A minibinder against a nuclear transport factor 2 family protein

The starting design is a helical binder of 71 residues, modelled against a nuclear transport factor 2 family protein from Sphingomonadaceae, possibly one domain of it.

Target: MIREQEDMISPQDVLALRRTAELYARGADRRCAEDWLATMDQDIEITGPGFSFKGREAALGSLVTLGQMFKSTRHIVHNQLVEIDGDHASGETYATAEHRMAGEGGDVLLCWAIRYQDEWRREAGQWRFTRRDLILDWEELRPLKTENAI

Starting design: MRKLTEEEKDDRKIVIFYRVLRKHGVSTATMFYLWFLALPALDDGSVKLVERQIEELYERNRDEIERRRRR

A model of the two together, with the target as the first chain:
């Protein structure tokens, strides 16, 4: 069927969708609200096992909380598989979120093993998240060497 | 008499927050959400005062915490 060729995934779109996840991670880790929100549709929904945020304003609140609860964070984007249908996309993005946090004997690293269930829309040539559902597969807490933790 | 720095006060709140909520079996993802709710409520008071405030936060949100635990 000729339709199958028209449904083939564009490599450029796949790279752009991956880039949205990487810019989301960098925006969060740099506490850069402008960069972080630029990855999001106005009506984005972000959910997880302990949270649910709707809209860019509520998402901004979660970024503030991230900076207040954790001394620093590192979100690392891993495997991503996507499906693209015109100006809509869906996919699964694996990530590790490392959170430096105060602990009893010094700073600790809280690690989340994450699978995001992602949805995007393209508007004016830009892909933006419309939904990110965080599945937390496991967590671990690791000690840090405080003298050399920089 | 040495007073705590602002960073030391914040660190103490996080340590107590994690300890109290972990005692109740609260996941760290739920702790993130509860911290979002708690921002205006926690004082720079004593350890005992902060522990009491976090216990009260847990009790006020008990039904919601239990609902999230079951997914």
């Amino acid at each position: 069927m000729i339709r199958e060729q028209e449904d083939m995934i564009s490599p450029q779109d796949v790279l752009a969708l991956r880039r949205t996840a990487e810019l989301y991670a960098r925006g969060a880790d740099r506490r850069c609200a402008e960069d972080w929100l630029a990855t999001m549709d106005q009506d984005i929904e972000i959910t997880g096992p302990g949270f649910s945020f709707k809209g860019r304003e509520a998402a901004l609140g979660s970024l503030v909380t991230l900076g207040q609860m954790f001394k620093s964070t590192r979100h690392i984007v891993h495997n991503q598989l996507v499906e693209i249908d015109g100006d809509h996309a869906s996919g699964e993005t694996y990530a590790t979120a490392e959170h430096r946090m105060a602990g009893e004997g010094g700073d600790v690293l809280l690690c989340w093993a994450i699978r995001y269930q992602d949805e995007w829309r393209r508007e004016a040539g830009q892909w933006r998240f419309t939904r990110r559902d965080l599945i937390l597969d496991w967590e671990e807490l690791r000690p840090l060497k405080t003298e050399n933790a920089i | 008499m040495r007073k705590l720095t602002e960073e030391e006060k914040d660190d103490r709140k996080i340590v107590i927050f994690y300890r109290v909520l972990r005692k109740h079996g609260v996941s760290t993802a739920t702790m993130f959400y509860l911290w979002f709710l708690a921002l205006p409520a926690l004082d720079d008071g004593s350890v005992k005062l902060v522990e009491r405030q976090i216990e009260e936060l847990y009790e006020r949100n008990r039904d919601e915490i239990e609902r999230r635990r079951r997914r």

The binder's first helix lies along the target's Met101 to Glu104, with salt bridges to Lys71, Glu104 and Glu139. Its second helix meets the target's Phe51, Trp112 and the helical stretch from Ser62 to Met69, while the third reaches Gly50. All structures and outcomes here come from prediction, with nothing measured in a lab. Each trial alters the baseline, meaning the best design so far.

1. What happens with Y18E and F36L? Tyr18 rests on the target's Met101 and Leu141, and Phe36 on its Thr65. The pair is predicted to impair binding and is dropped. No reliable pose emerges. A charge beside greasy side chains and a smaller residue at 36 could each be costly.

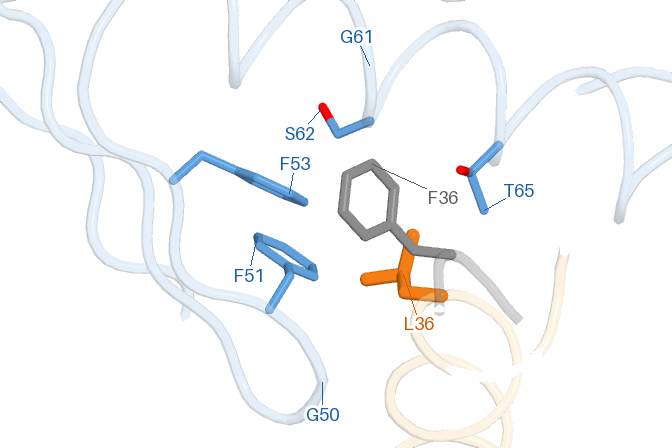
F36L near the target's Phe51, Phe53 and Thr65, with the old side chain gray, the new one orange and target residues blue. Dashes in these pictures mark polar contacts in a single prediction; the description keeps to bonds found in a majority of the models.

2. How do V15L and Y33I fare? Val15 sits against the target's Ala102, Gly103 and Glu104, and Tyr33 against its Gly50 and Phe51. The modelled interaction gets much weaker, so the baseline stays. The binder's placement becomes uncertain. Leucine may be too long to lie so near the target's loop, though its effect cannot be separated from isoleucine's.

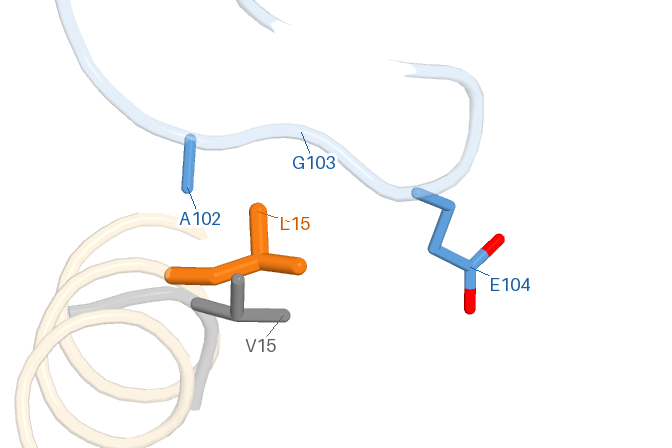
V15L beside the target's Ala102, Gly103 and Glu104.

3. What about T28S with D43K? Thr28 touches the target's Leu110 and Glu139 and hydrogen bonds to Trp112 and Glu139; Asp43 has no steady contact. Together the changes are predicted to improve binding, and both enter the baseline. Ser28 keeps those bonds, packs against Trp112 and adds a backbone hydrogen bond to Glu139, while the binder's Tyr33 gains the target's Phe53. Shedding a methyl group may let the helix settle closer, although Lys43, still without a partner, could contribute indirectly.

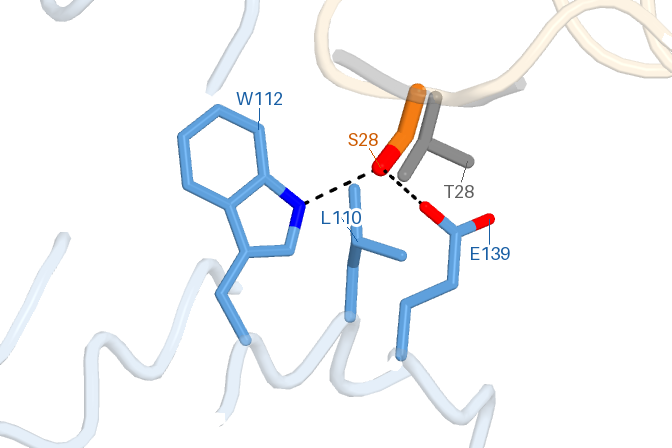
T28S among the target's Leu110, Trp112 and Glu139.

4. What do R22Y and F32K do? Arg22 forms a salt bridge with the target's Glu139, and Phe32 nestles among its Ser62, Thr65, Leu66 and Phe70. Predicted binding falls sharply, and neither is kept. No dependable pose remains, plausibly because the pair removes a salt bridge and puts a charge in a largely hydrophobic pocket.

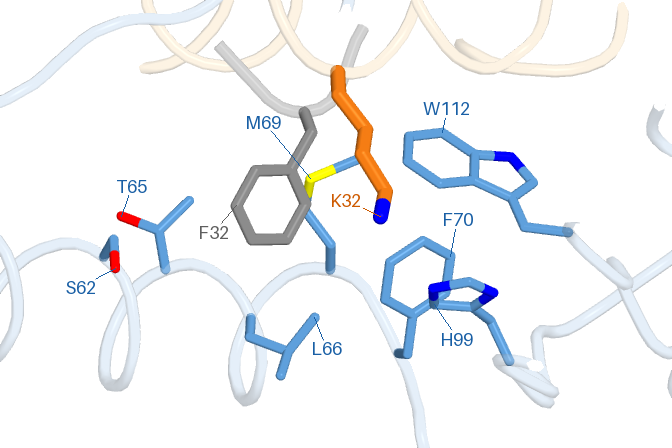
F32K with the target's Thr65, Leu66, Phe70 and Trp112.

5. Where do R19V and F32W lead? Arg19 pairs with the target's Glu104, and Phe32 occupies the pocket by its Leu66 and Phe70. The modelled interaction becomes far weaker, leaving the baseline in place. The binder cannot be placed with confidence. Valine cannot form the salt bridge, and tryptophan may be too large for the pocket.

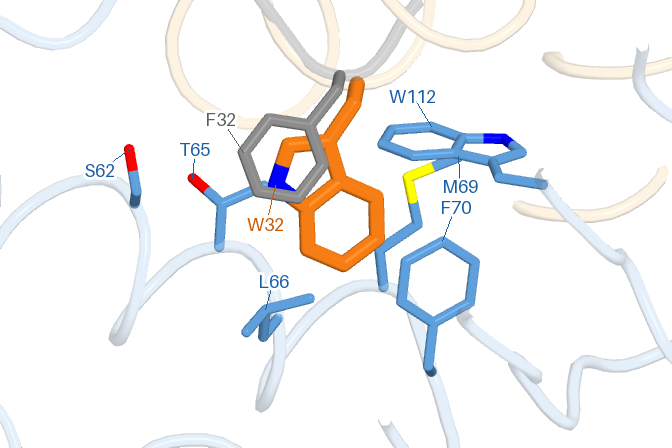
F32W, laid onto the earlier design's pose, near the target's Leu66, Phe70 and Trp112.

6. What comes of A29M and Y33N? Ala29 touches the target's Pro49 and Trp112, and Tyr33 its Phe51 and Phe53. Predicted binding stays about level, and the pair is not adopted. Met29 extends to the target's Leu134 and Leu136, but Asn33 holds only Phe51, and the binder's Ser28 stops packing on Trp112. Gains and losses may cancel.

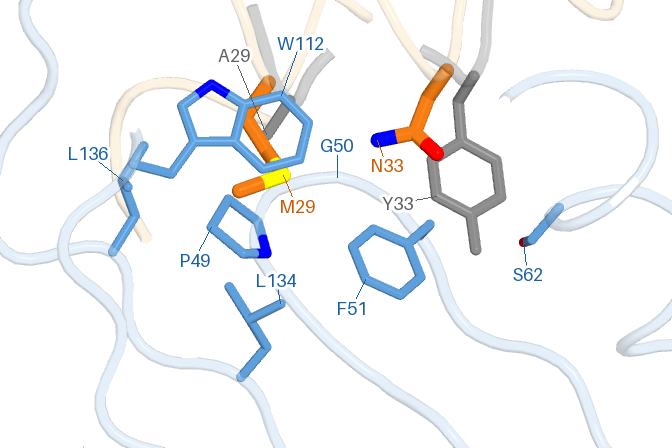
A29M and Y33N with the target's Pro49, Phe51, Trp112, Leu134 and Leu136.

7. How does the design respond to S28H and Y33Q? Ser28 hydrogen bonds to the target's Trp112 and Glu139, while Tyr33 leans on its Phe51 and Phe53. These changes are predicted to impair binding severely and are discarded. The pose is uncertain. Since a polar residue at 33 was tolerated in trial 6, histidine crowding the serine's site is the likelier cause.

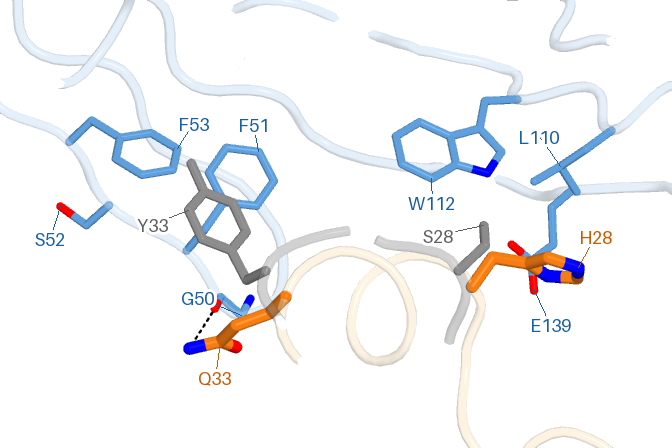
S28H and Y33Q near the target's Phe51, Phe53, Trp112 and Glu139.

8. What follows from F32M and W35E? Phe32 sits by the target's Leu66 and Phe70; Trp35 covers its Thr65, Gln68 and Met69 and hydrogen bonds to Gln68. The baseline stands, as the modelled interaction gets much weaker. No trustworthy pose is found. Losing both rings probably strips much of the hydrophobic cover from the target's helix.

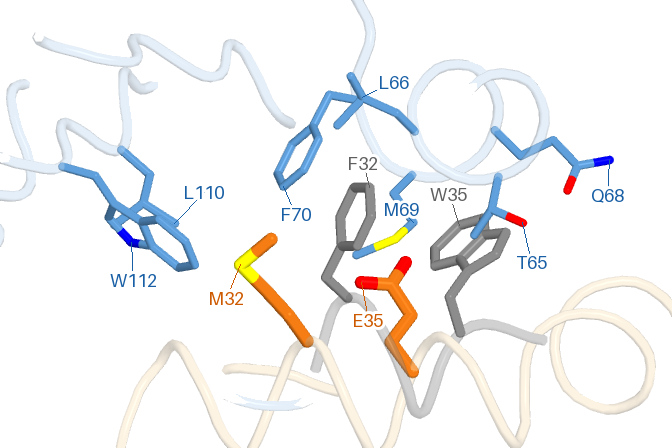
F32M and W35E against the target's Thr65, Leu66, Gln68 and Met69.

9. What is the effect of R19K and R68Y? Arg19 pairs with the target's Glu104, and Arg68 lies on its Gly50, hydrogen bonding to the backbone. The modelled interaction is essentially unchanged, so neither goes forward. Lys19 preserves the salt bridge, and Tyr68 trades the hydrogen bond for packing on the target's Pro49 as well as Gly50. Either positive side chain seems to serve at 19.

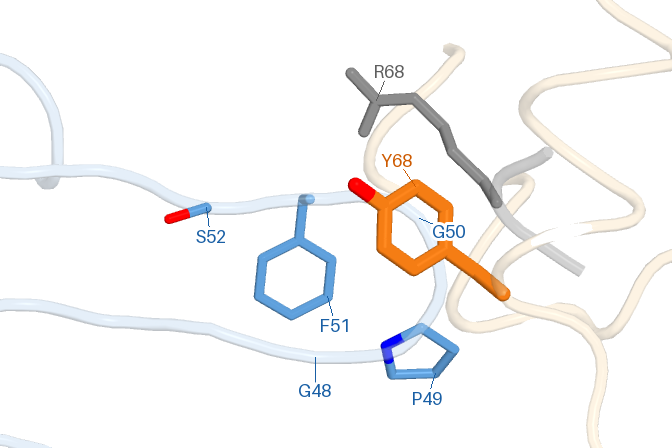
R68Y beside the target's Pro49, Gly50 and Phe51.

10. And R19K combined with A29F? Arg19 again starts on the target's Glu104, and Ala29 on its Pro49 and Trp112. This combination is predicted to impair binding greatly and is set aside. Lys19 keeps the salt bridge, as in trial 9, so suspicion falls on Phe29, even though it adds contacts with the target's Phe51 and Leu136. A rigid ring may fit poorly where flexible methionine could adapt.

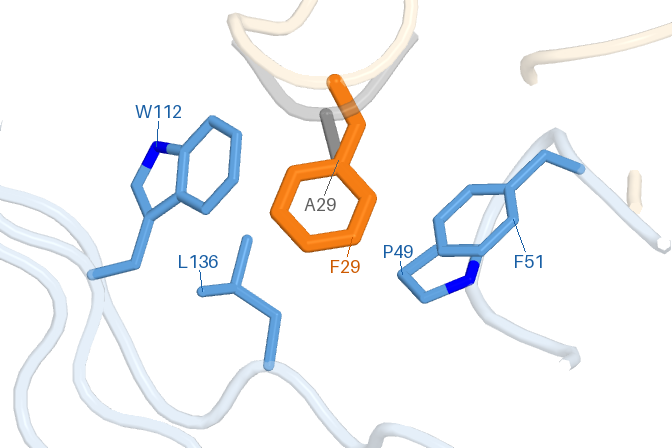
A29F among the target's Pro49, Phe51, Trp112 and Leu136.

11. How do S28Q and F32M turn out? Ser28 tucks against the target's Leu110, Trp112 and Glu139, and Phe32 against its Leu66 and Phe70. Binding is predicted to be far weaker, and the baseline holds. There is no settled pose to inspect. Glutamine may be too long for the serine's hydrogen bonds, and methionine lacks the ring's flat packing face.

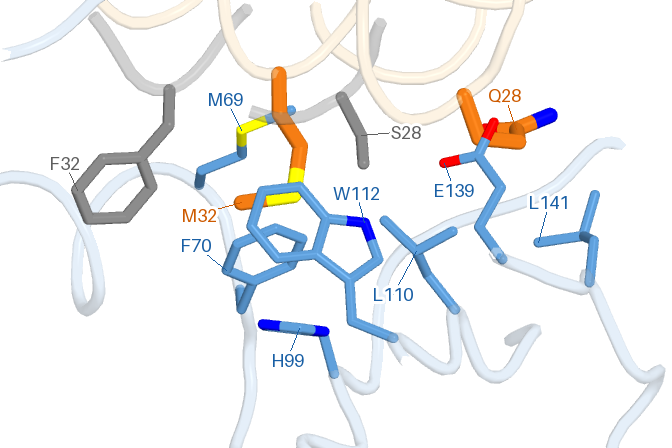
F32M and S28Q with the target's Phe70, Leu110, Trp112 and Glu139.

12. What happens with M31Y and Y33F? Met31 only grazes the target's Met69, and Tyr33 contacts its Phe51 and Phe53. The modelled interaction weakens greatly, and both are dropped. Tyr31 finds no steady partner, and Phe33 shifts to the target's Gly50, with a hydrogen bond between their backbones. The binder's Phe32 gains Phe51, but Arg22 loses its salt bridge to the target's Glu139 and Ser28 its packing on Leu110 and Trp112, suggesting a displaced helix.

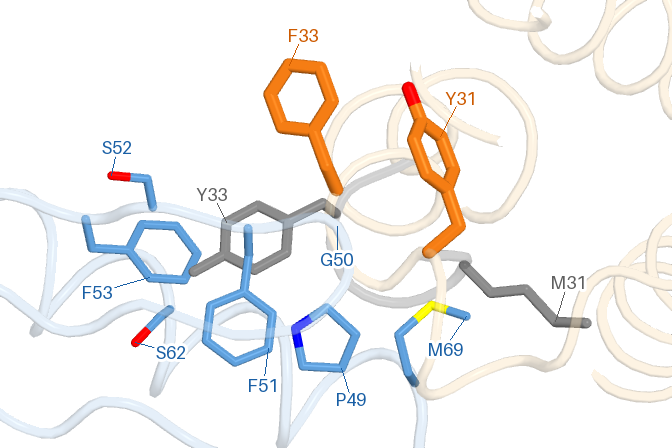
Y33F and M31Y near the target's Gly50, Phe51, Phe53 and Met69.

13. What about Y18F and L39V? Tyr18 lies on the target's Met101 and Leu141, while Leu39 brushes its Gln68. They are predicted to impair binding and are not retained. Phe18 keeps Met101 but exchanges Leu141 for Met69 and Leu110, and Val39 still only brushes Gln68. The binder's Phe17 loses Met69, while Tyr33 gains Gly50. The ring at 18 may sit differently without its hydroxyl, but the contacts give no clear explanation.

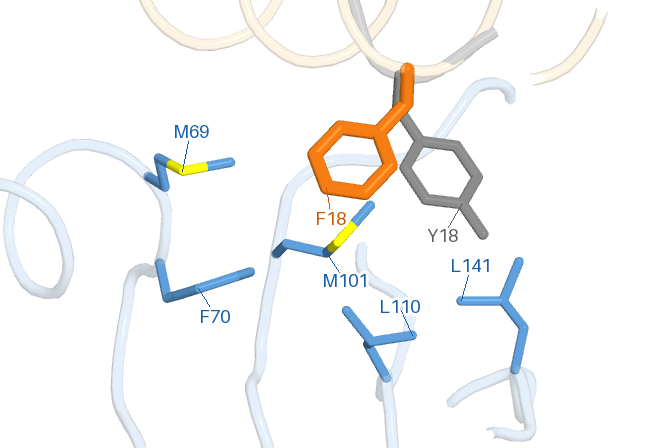
Y18F with the target's Met69, Met101, Leu110 and Leu141.

14. How do W35L and R71E fare? Trp35 spans the target's Thr65, Gln68 and Met69, whereas the binder's terminal Arg71 has no lasting contact. A much weaker modelled interaction leaves the baseline as it is. The pose is unreliable. The lost tryptophan is the likelier cause, since leucine offers neither its broad surface nor its hydrogen bond to Gln68.

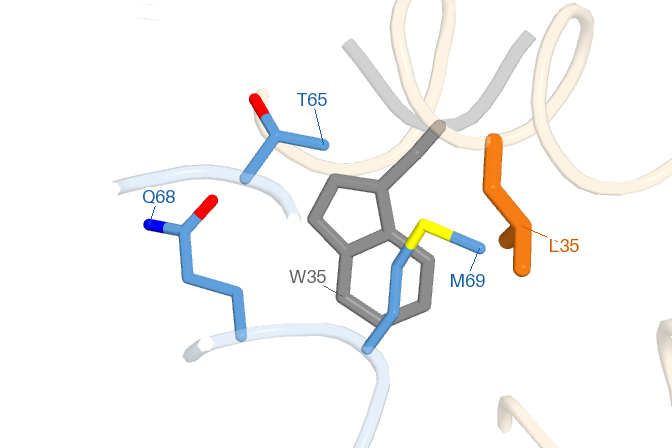
W35L against the target's Thr65, Gln68 and Met69.

15. What do Y33G and R68M do? Tyr33 rests on the target's Phe51 and Phe53, and Arg68 hydrogen bonds to the backbone of its Gly50. The modelled interaction gets stronger, and this becomes the baseline. Gly33 makes only glancing contact, and Met68 packs on Gly50. The binder's Thr30 now touches the target's Gly50 and forms a backbone hydrogen bond with Pro49, and Phe32 reaches Phe51, though Phe17 loses Met69. Removing bulk may let the helix approach this loop, but neither change is tested alone.

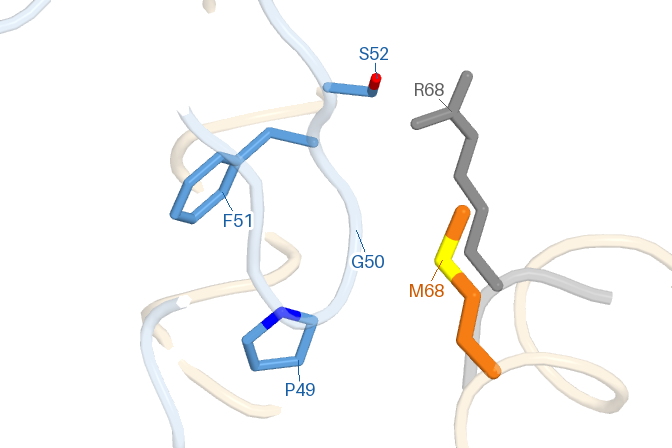
R68M beside the target's Pro49, Gly50 and Phe51.

16. What comes of S27E and F36V? Ser27 skims the target's Leu136 and Glu139, and Phe36 now lies across its Phe53, Gly61, Ser62 and Thr65. The pair is predicted to impair binding heavily and is left behind. Val36 reaches only Phe53 and Thr65; the binder's Ile14 loses Met101 and Ala102, and Phe32 loses Ser62. Valine probably underfills the site, and Glu27, still marginal, may repel the target's Glu139.

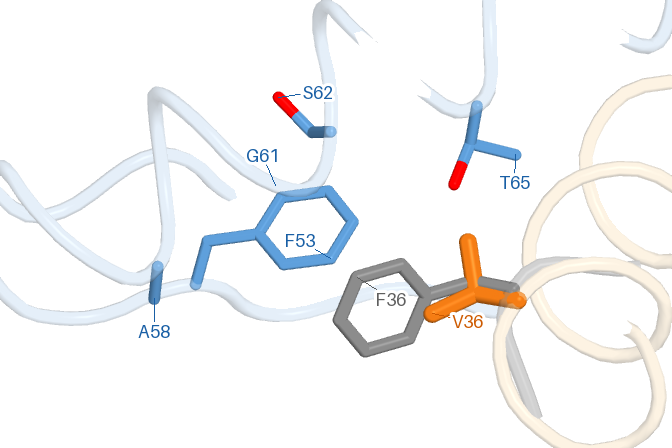
F36V near the target's Phe53, Gly61, Ser62 and Thr65.

17. Where do S28E and A29R lead? Ser28 hydrogen bonds to the target's Trp112 and Glu139, and Ala29 meets its Pro49 and Trp112. Predicted binding drops steeply, so the baseline remains. No convincing pose forms. Glutamate would face the like charge of Glu139, and arginine would enter a hydrophobic patch, so either could be responsible.

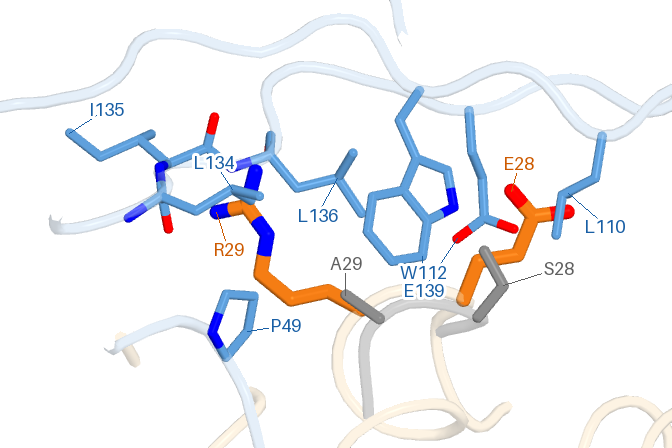
A29R and S28E, laid onto the earlier design's pose, near the target's Pro49, Trp112 and Glu139.

18. What is the effect of D10Y and T30E? Asp10 has no steady partner, while Thr30 touches the target's Gly50 and shares a backbone hydrogen bond with its Pro49. The changes are predicted to improve binding, and both are kept. Tyr10 hydrogen bonds to the backbone of the target's Gln68, while Glu30 only skims the loop. The binder's Trp35 regains Gln68 and Met68 reaches Phe51, though Ile14 and Phe32 lose Met69 and Phe36 loses Phe53. A firmer hold around Gln68 may outweigh those losses.

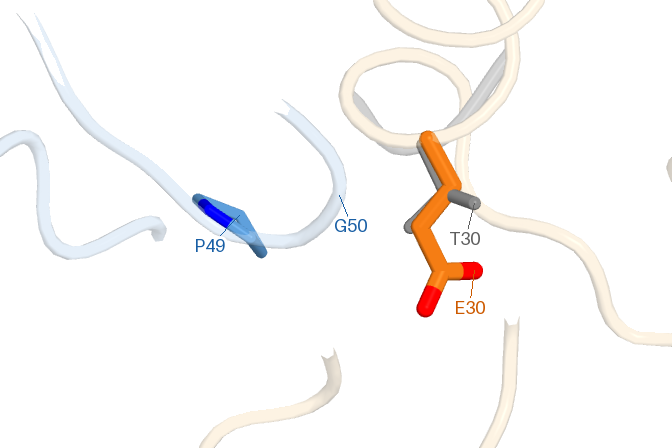
T30E beside the target's Pro49 and Gly50.

The best design overall carries D10Y, T28S, T30E, Y33G, D43K and R68M. Its modelled interaction is far stronger than the starting design's, and its interface is predicted with confidence.

Final design: MRKLTEEEKYDRKIVIFYRVLRKHGVSSAEMFGLWFLALPALKDGSVKLVERQIEELYERNRDEIERMRRR

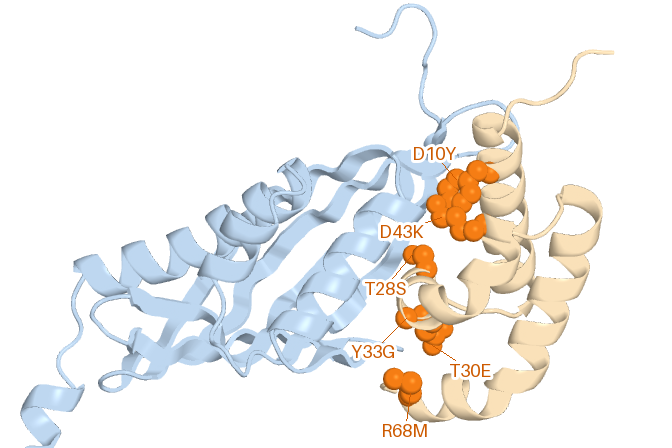
The final complex, with the target pale blue, the binder pale orange and side chains that differ from the start as orange spheres.

For this target, the predictions favor a hydrophobic center on the binder's second helix: phenylalanine at 32 among the target's Phe51, Phe53, Leu66 and Trp112, tryptophan at 35 over its Gln68 and Met69, and phenylalanine retained at 36. Beside these, they favor a small hydroxyl side chain at 28 for the target's Trp112 and Glu139, and alanine, or possibly methionine, at 29. Glycine at 33 with methionine at 68 suits the surface around the target's Gly50.

On the first helix, the favored design packs Ile14, Val15 and Tyr18 along the target's Met101 to Glu104 and offers Tyr10 to its Gln68 backbone. Asp11 faces the target's Lys71, and positive side chains at 19 and 22 face its Glu104 and Glu139. Since changes always came in pairs, these single-position preferences are inferences. The predictions argue against bulk or negative charge at 28, a ring or a charge at 29, and replacing the aromatic residues at 18, 32, 35 and 36.